Substitutions in an antibody Fv against a Streptomyces SnoaL-like enzyme

The starting design was an antibody Fv modelled against a putative SnoaL-like aldol condensation-catalyzing enzyme from Streptomyces. All structures and outcomes here came from computational prediction, with nothing measured in an assay.

Target: MSTPEQNRELVLTAFDTLFGKRDYEAAQEFWSEDYRQHSRHIPPGREGLFDLVRALPATLRYDNQLAVAEGDYVMLYGRYSGTGDAAAVVADVVHVENGRLTEHWDVWEDEASRAESASGLPMFGDHFPPDRAG

Starting design: VH: EVQLVESGGGLVQPGGSLKLSCAASGFTLSDYIMNWVRQAPGKGLEWVARITSKKSSYDTYYADSVKDRFTISRDDSKNTAYLQMNNLKTEDTAVYYCAREVFEDGGVEIYWGQGTLVTVSS VL: QTVVTQEPSLTVSPGGTVTLTCGSSTGSSIFLALANWVQQKPGQAPRGLIGSASNKFSGTPARFSGSLLGGKAALTLSGVQPEDEAEYYCLLPGAVDNVFGGGTKLTVL

Here is the predicted structure of the unmutated complex.
């Protein structure tokens, strides 16, 4: 039985392994064979997730701003960029069991530029992305 | 050389059944996701069904318009995919294409067959 | 429910340049990076041209290019030839389905 802090570190390492390093063989040790996901964007199962990542540009990057663990759940607030247009700010929720990622939910929103921001404050980090040409 | 050859189309009355085949050559079918896509006369392309690879456990998915009436399957020993169509309706009249979907680093590639015509008419 | 939107028709002169666009009703702009472009000439089976927004398939003529522009996928033909007259479909892979746009009929005059 893992602690919440151990779960947090596991999930961050798993995300780096898959989205950062694109090491699918190593990533199989983090995602369970019966992994399930509730994302509207990701094909079912572990192999559906890996297929999505393979198909996305090699320049894809994940940056984490906050990861919080409670019990067997880890919630992440992060940013996916490098696809050639607007980045996405994403809240991910991950369930951990027996040292593996077993279930996942997410919510996605395009990162607002300064011109698109009603608040005048960035959605991620301390800086707005560049304004998009119009 | 990658080839997909559809067969089994023809004329059928409403309420009838038909089974389409997609014979694959030049690749091992079990490694790939297979799709059926149809095109009604004068209309655009419409996705119909998907079956995943052996590695993805052969999961199946259907468009709402055909769910519970159509069944996609594969026989990897014959390198062939199938579409069983039951309770056919006139709106199912179309050319049916099979298509191989390949996920690669930095891309998704789709290979198309030549199509087989299904006509549902009384 | 995802809707993929394309211009219904466009016209271009031989040797000209035209850009076809593909927009999605759902999801982050990041997933437009999965867009596929399919050509269908009259009376023929569809033919894949470009996958993952910009990756040309083998046999796709150099005059075709794919890109992402302002939250849409784009197919640009530079130096259009008469044989490019066809219907062009945008395809977005979904979680469990593949969604086609309505197609753009390109007329070369």
């Amino acid at each position: 039985m893992s602690t919440p802090e151990q779960n947090r570190e596991l999930v961050l390492t798993a995300f780096d392994t898959l989205f950062g390093k694109r090491d699918y063989e190593a990533a199989q040790e983090f995602w369970s064979e019966d992994y399930r996901q509730h994302s509207r964007h990701i094909p079912p199962g572990r192999e559906g997730l890996f297929d999505l990542v393979r198909a996305l540009p090699a320049t894809l990057r994940y940056d984490n701003q906050l990861a919080v663990a409670e019990g067997d759940y880890v919630m992440l607030y992060g940013r996916y960029s490098g696809t050639g247009d607007a980045a996405a700010v994403v809240a991910d929720v991950v369930h951990v069991e027996n040292g593996r990622l077993t279930e996942h939910w997410d919510v996605w929103e395009d990162e607002a530029s300064r011109a698109e921001s009603a608040s005048g404050l960035p959605m991620f980090g301390d800086h707005f992305p560049p304004d998009r040409a119009g | 050389e990658v080839q997909l050859v559809e067969s089994g189309g023809g004329l059928v009355q409403p309420g009838g059944s038909l089974k389409l085949s997609c014979a694959a050559s030049g690749f091992t079918l079990s490694d790939y996701i297979m799709n059926w896509v149809r095109q009604a006369p004068g209309k655009g392309l419409e996705w119909v069904a998907r079956i995943t690879s052996k590695k993805s456990s052969y999961d199946t998915y259907y468009a709402d318009s055909v769910k519970d009436r159509f069944t996609i399957s594969r026989d990897d020993s014959k390198n062939t995919a199938y579409l069983q169509m039951n309770n056919l309706k006139t709106e199912d009249t179309a050319v049916y294409y099979c298509a191989r979907e390949v996920f690669e680093d930095g891309g998704v590639e789709i290979y198309w067959g030549q199509g087989t015509l299904v006509t549902v008419s009384s | 429910q995802t809707v993929v939107t394309q211009e219904p028709s466009l016209t271009v002169s031989p040797g000209g340049t035209v850009t076809l666009t593909c927009g999605s009703s759902t999801g982050s702009s990041i997933f437009l990076a999965l867009a596929n472009w399919v050509q269908q000439k009259p009376g023929q089976a569809p033919r894949g041209l470009i996958g993952s927004a910009s990756n040309k398939f083998s046999g796709t003529p150099a005059r075709f290019s794919g890109s992402l522009l302002g939250g849409k996928a784009a197919l640009t033909l530079s130096g259009v030839q008469p044989e490019d007259e066809a219907e062009y479909y945008c395809l977005l892979p979904g979680a469990v389905d593949n969604v086609f746009g309505g197609g753009t009929k390109l007329t070369v005059l």

Numbering is sequential along each chain. Binder residues are marked VH or VL, and unmarked residues belong to the target.

CDR-L1 supplied much of the starting interface. VL I30 sat among Y80, T83, A88 and W108, VL F31 lay against H41, L52 and W108, and VL L34 covered L52, A55 and L56. Nearby, VL S28 and VL S29 hydrogen-bonded to D110. From CDR-H3, VH F103 rested on D51 and A55 in a target helix, while VH G106 made a backbone hydrogen bond with R54. In CDR-H2, VH K55 formed a salt bridge with E47.

1. VH D105→Y ranked far worse than the starting design, which remained the reference (the best design so far). The aspartate had only grazed Y24 and R54. The tyrosine variant could not be placed reliably on the target, so its contacts offered no explanation.

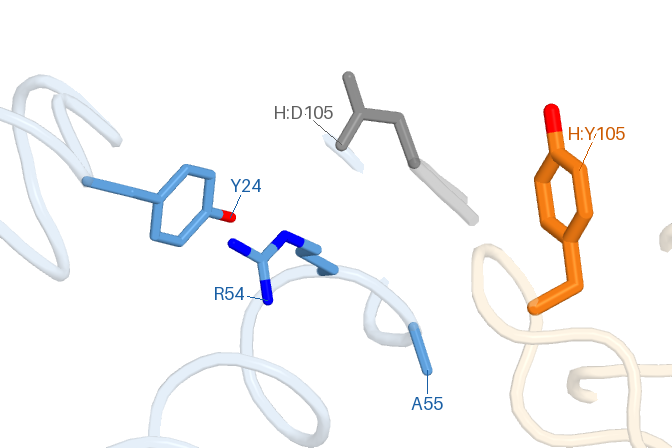
VH D105→Y laid onto the earlier pose near Y24, R54 and A55, with the old side chain gray, the new one orange and target residues blue. Dashes in these pictures mark polar contacts in a single prediction; a bond that most other predictions lack is treated as absent in the text.

2. With VL L34→H, the modelled interface deteriorated sharply. Leucine had covered the nonpolar patch of L52, A55 and L56. A polar ring probably suited that surface poorly, although this variant gave no dependable pose to check the idea against.

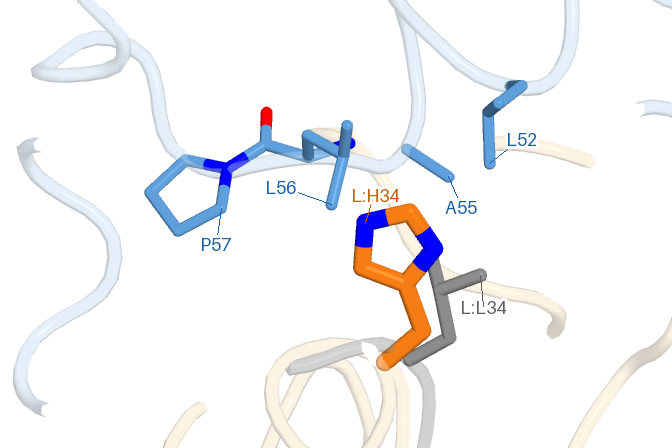
VL L34→H laid onto the earlier pose beside L52, A55, L56 and P57.

3. VL I30→F was predicted to improve binding and became the reference. Phenylalanine kept the contacts with Y80, T83 and A88, gave up W108, and reached L56 and A87. The larger, flat side chain may have filled this mostly hydrophobic pocket more completely.

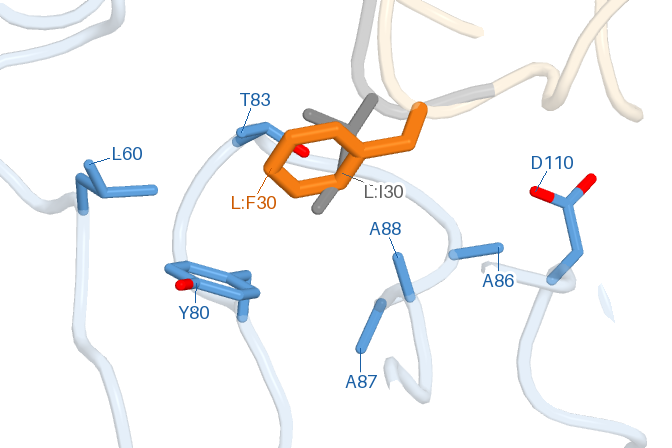
VL I30→F among L60, Y80, T83, A87 and A88.

4. Predicted binding was much weaker after VL F31→L, so phenylalanine stayed. Leucine still touched H41 and W108 but no longer reached L52. Since both side chains are nonpolar, the result suggested a need for the size and flat face of the phenyl ring.

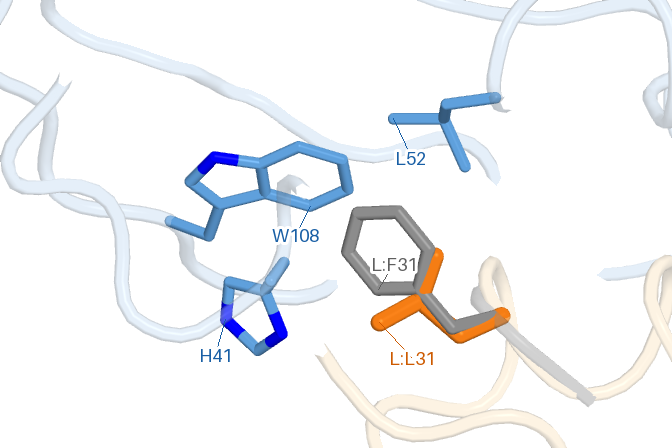
VL F31→L beside H41, L52 and W108.

5. VH F103→I ranked better and was carried into the reference. Isoleucine held on to D51 and A55 and added R54. Along the same loop, VH D105 gained a salt bridge with R22 and packing against Y24, and VH G107 gained a backbone hydrogen bond with R54. The smaller side chain plausibly let CDR-H3 settle against the target, outweighing a lost contact between VL F31 and L52.

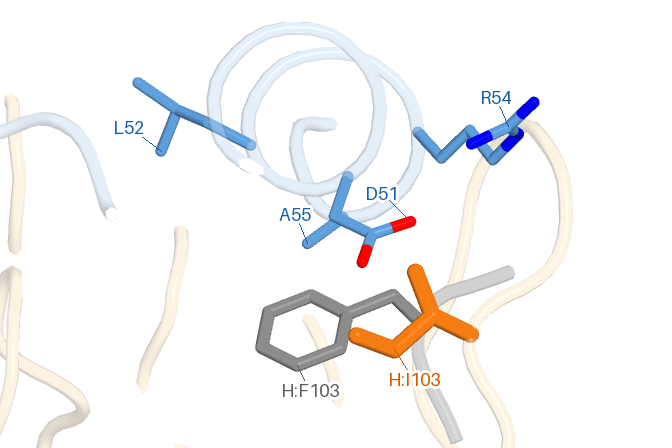
VH F103→I beside D51, L52, R54 and A55.

6. VH D105→Y, this time on the updated reference, was computed to be unfavorable. Tyrosine still lay against Y24 but lacked the aspartate's salt bridge to R22 and hydrogen bond to Y24. VH I103 also lost touch with R54. Aromatic packing apparently could not replace those polar interactions.

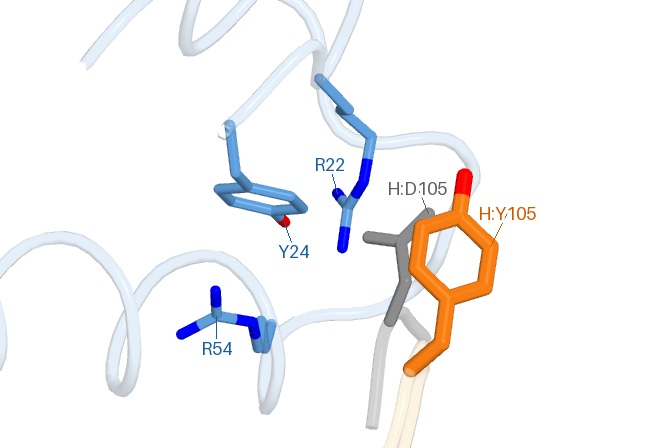
VH D105→Y near R22, Y24 and R54.

7. VL L34→Q was predicted to impair binding severely. Of leucine's partners L52, A55 and L56, glutamine retained only L56, and VH I103 came away from A55 too. As with histidine, the likely problem was a polar group on a hydrophobic patch.

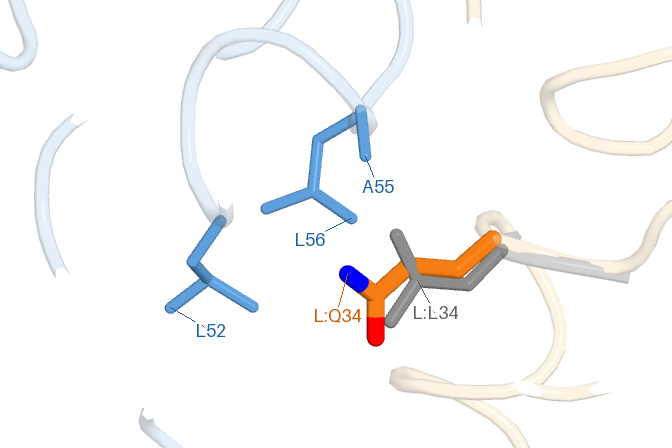
VL L34→Q beside L52, A55 and L56.

8. The reversion VL F30→I ranked worse. In the current reference, the ring touched Y80, T83, A87, A88 and W108, and isoleucine kept all but A87. This agreed with design 3, suggesting that phenylalanine's longer reach still helped after the change in CDR-H3.

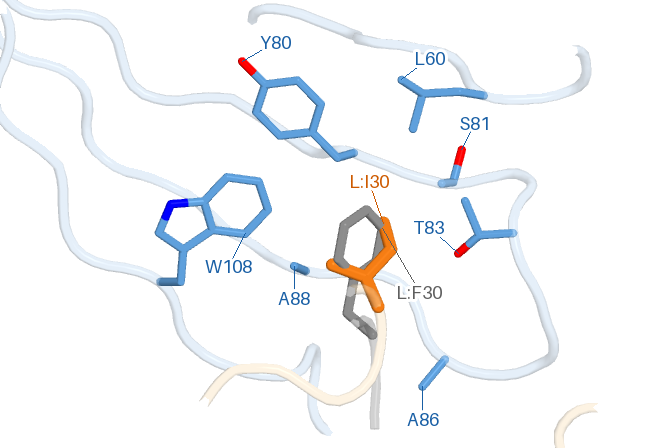
VL F30→I among L60, Y80, T83, A88 and W108.

9. VL V96→Y left the ranking essentially unchanged and was not kept. Either side chain at this CDR-L3 position rested on P44, so the added ring found no new partner. VL F31 regained L52, but it had also done so in designs 6 and 8, making that contact alone a poor guide.

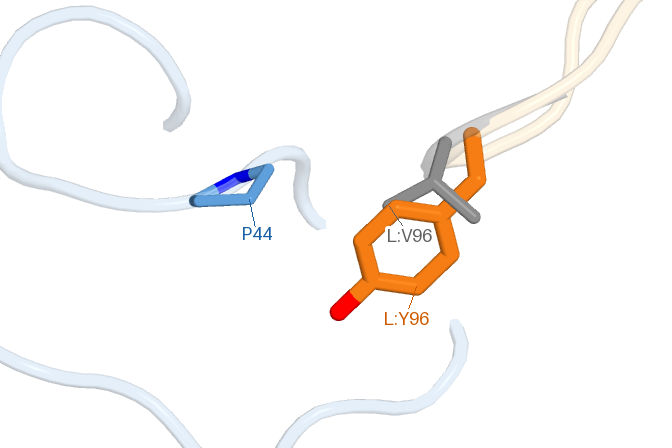
VL V96→Y next to P44.

10. VL F31→H was computed to be highly unfavorable. Phenylalanine had leaned on H41 and W108, whereas histidine made no consistent target contact. Its neighbours suffered too: VL S28 lost its hydrogen bond to D110, VL F30 lost A87, and VL A33 lost P57. A smaller, more polar ring seemed unable to keep CDR-L1 seated.

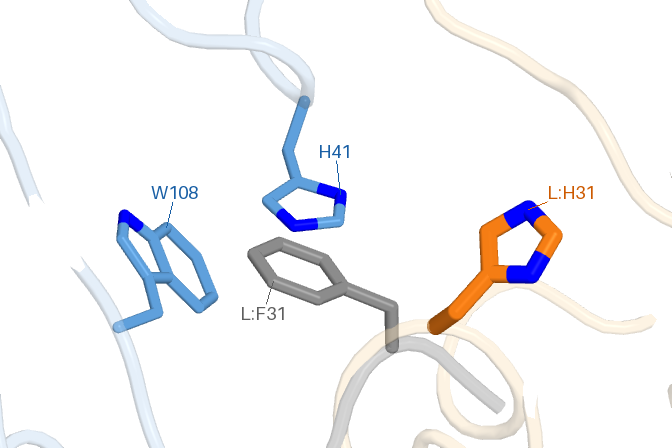
VL F31→H beside H41 and W108.

11. The modelled interface deteriorated greatly with VL F30→W. Tryptophan retained all of phenylalanine's partners, added L56 and L60, and hydrogen-bonded to T83, so the contacts did not explain the result. The bulkier ring may have crowded the pocket, a reminder that touching more residues need not mean fitting better.

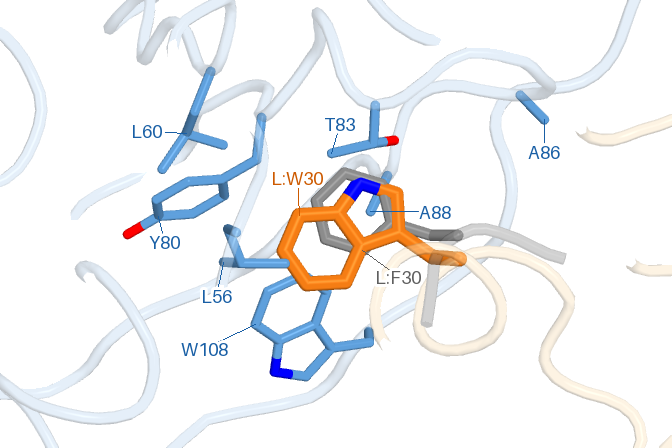
VL F30→W among L56, L60, Y80, T83, A88 and W108.

12. VL F31→R ranked far worse. Arginine gave up H41 and W108 without finding a stable partner. VL F30 lost A87 and A88, and the hydrogen bond from VL S28 to D110 disappeared. New hydrogen bonds elsewhere, to D85 and A86, apparently could not offset placing a charge where a nonpolar ring had packed.

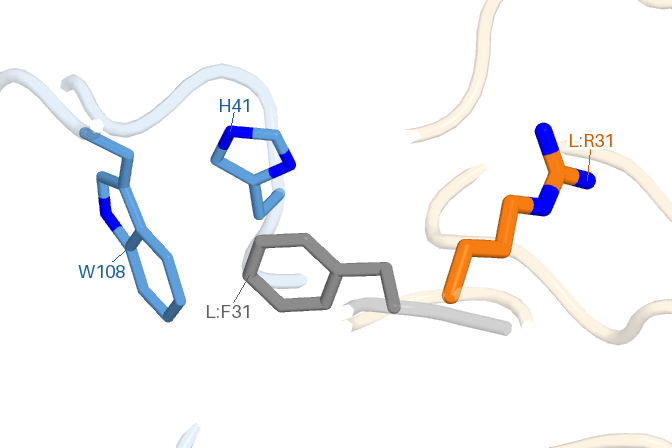
VL F31→R beside H41 and W108.

13. Predicted binding was about the same with VH D105→E, and the reference kept aspartate. Glutamate preserved the salt bridge to R22 and the hydrogen bond and packing with Y24, while also lying against R22. The carboxylate seemed to matter more than the length of the side chain carrying it.

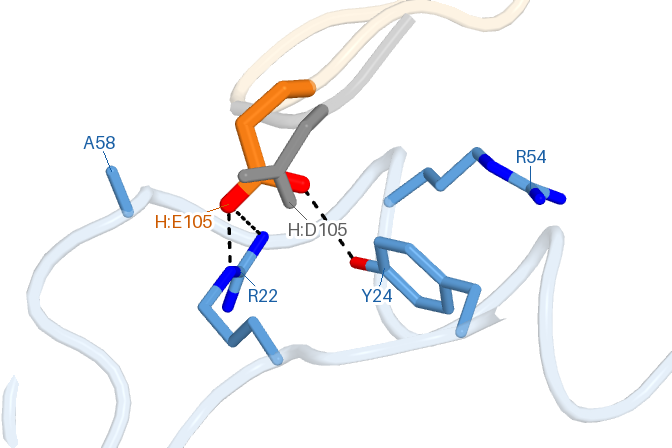
VH D105→E near R22, Y24, R54 and A58.

14. VL F31→K made predicted binding much weaker. Lysine held neither H41 nor W108, VL S28 and VL S29 each lost a hydrogen bond to D110, and VL F30 lost Y80. Together with the leucine, histidine and arginine variants, this pointed to phenylalanine as an anchor for the loop.

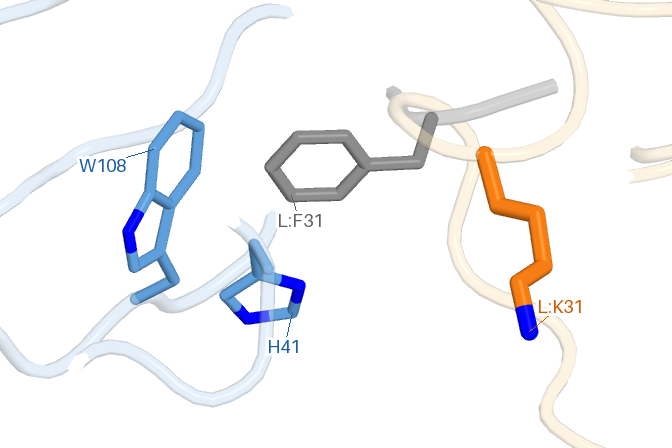
VL F31→K beside H41 and W108.

15. VH D105→K was predicted to impair binding. Lysine left R22 and Y24 for A58, and the backbone hydrogen bond between VH G107 and R54 was lost. Reversing the charge probably turned attraction to R22 into repulsion, consistent with glutamate being tolerated here.

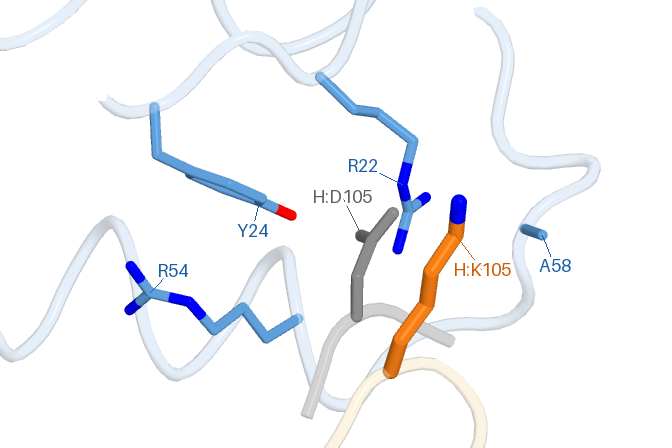
VH D105→K near R22, Y24, R54 and A58.

16. With VH E109→Y, the modelled interface improved, and this design became the reference. Neither residue made lasting contact with the target, and the return of VL F31 to L52 was too common among poorer designs to explain the gain. An indirect effect on the shape or charge of CDR-H3 was possible but unproven.

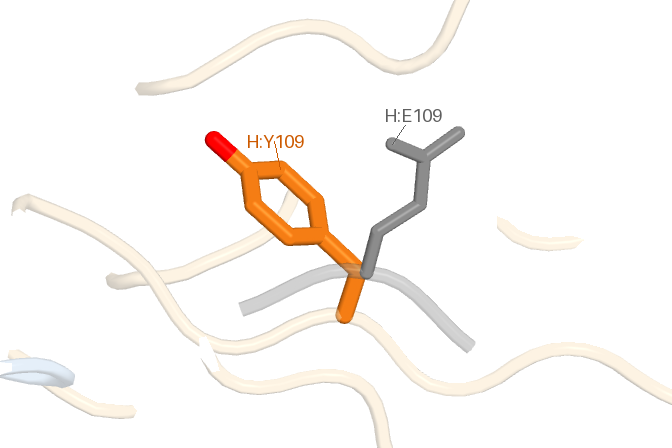
VH E109→Y, with no target residue close enough to be drawn.

The best design overall was design 16, which combined VL I30→F, VH F103→I and VH E109→Y. It ranked far better than the start, and its interface was predicted with confidence.

Final design: VH: EVQLVESGGGLVQPGGSLKLSCAASGFTLSDYIMNWVRQAPGKGLEWVARITSKKSSYDTYYADSVKDRFTISRDDSKNTAYLQMNNLKTEDTAVYYCAREVIEDGGVYIYWGQGTLVTVSS VL: QTVVTQEPSLTVSPGGTVTLTCGSSTGSSFFLALANWVQQKPGQAPRGLIGSASNKFSGTPARFSGSLLGGKAALTLSGVQPEDEAEYYCLLPGAVDNVFGGGTKLTVL

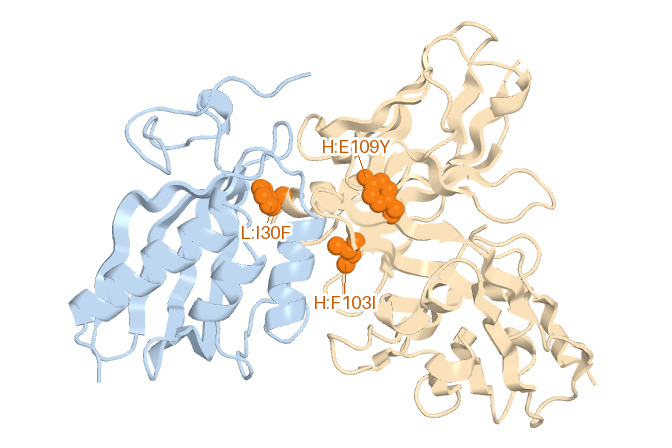
The final complex, with the target pale blue, the binder pale orange and side chains that differ from the start as orange spheres.

Against this target, the predictions favored a closely fitted hydrophobic core in CDR-L1, flanked by serine hydrogen bonds to D110. VL position 30 did best with phenylalanine in the pocket around Y80, T83 and A88. VL position 31 called for phenylalanine against H41 and W108, and VL position 34 for leucine over L52, A55 and L56.

In CDR-H3, they favored isoleucine over phenylalanine at VH position 103, backbone hydrogen bonds to R54, and either acidic residue at VH position 105 facing R22 and Y24. Tyrosine was preferred to glutamate at VH position 109 for unclear reasons, while VL position 96 accepted valine or tyrosine alike. The computed choices to avoid were tryptophan at VL 30, leucine or histidine or a positive charge at VL 31, polar side chains at VL 34, and loss of the negative charge at VH 105.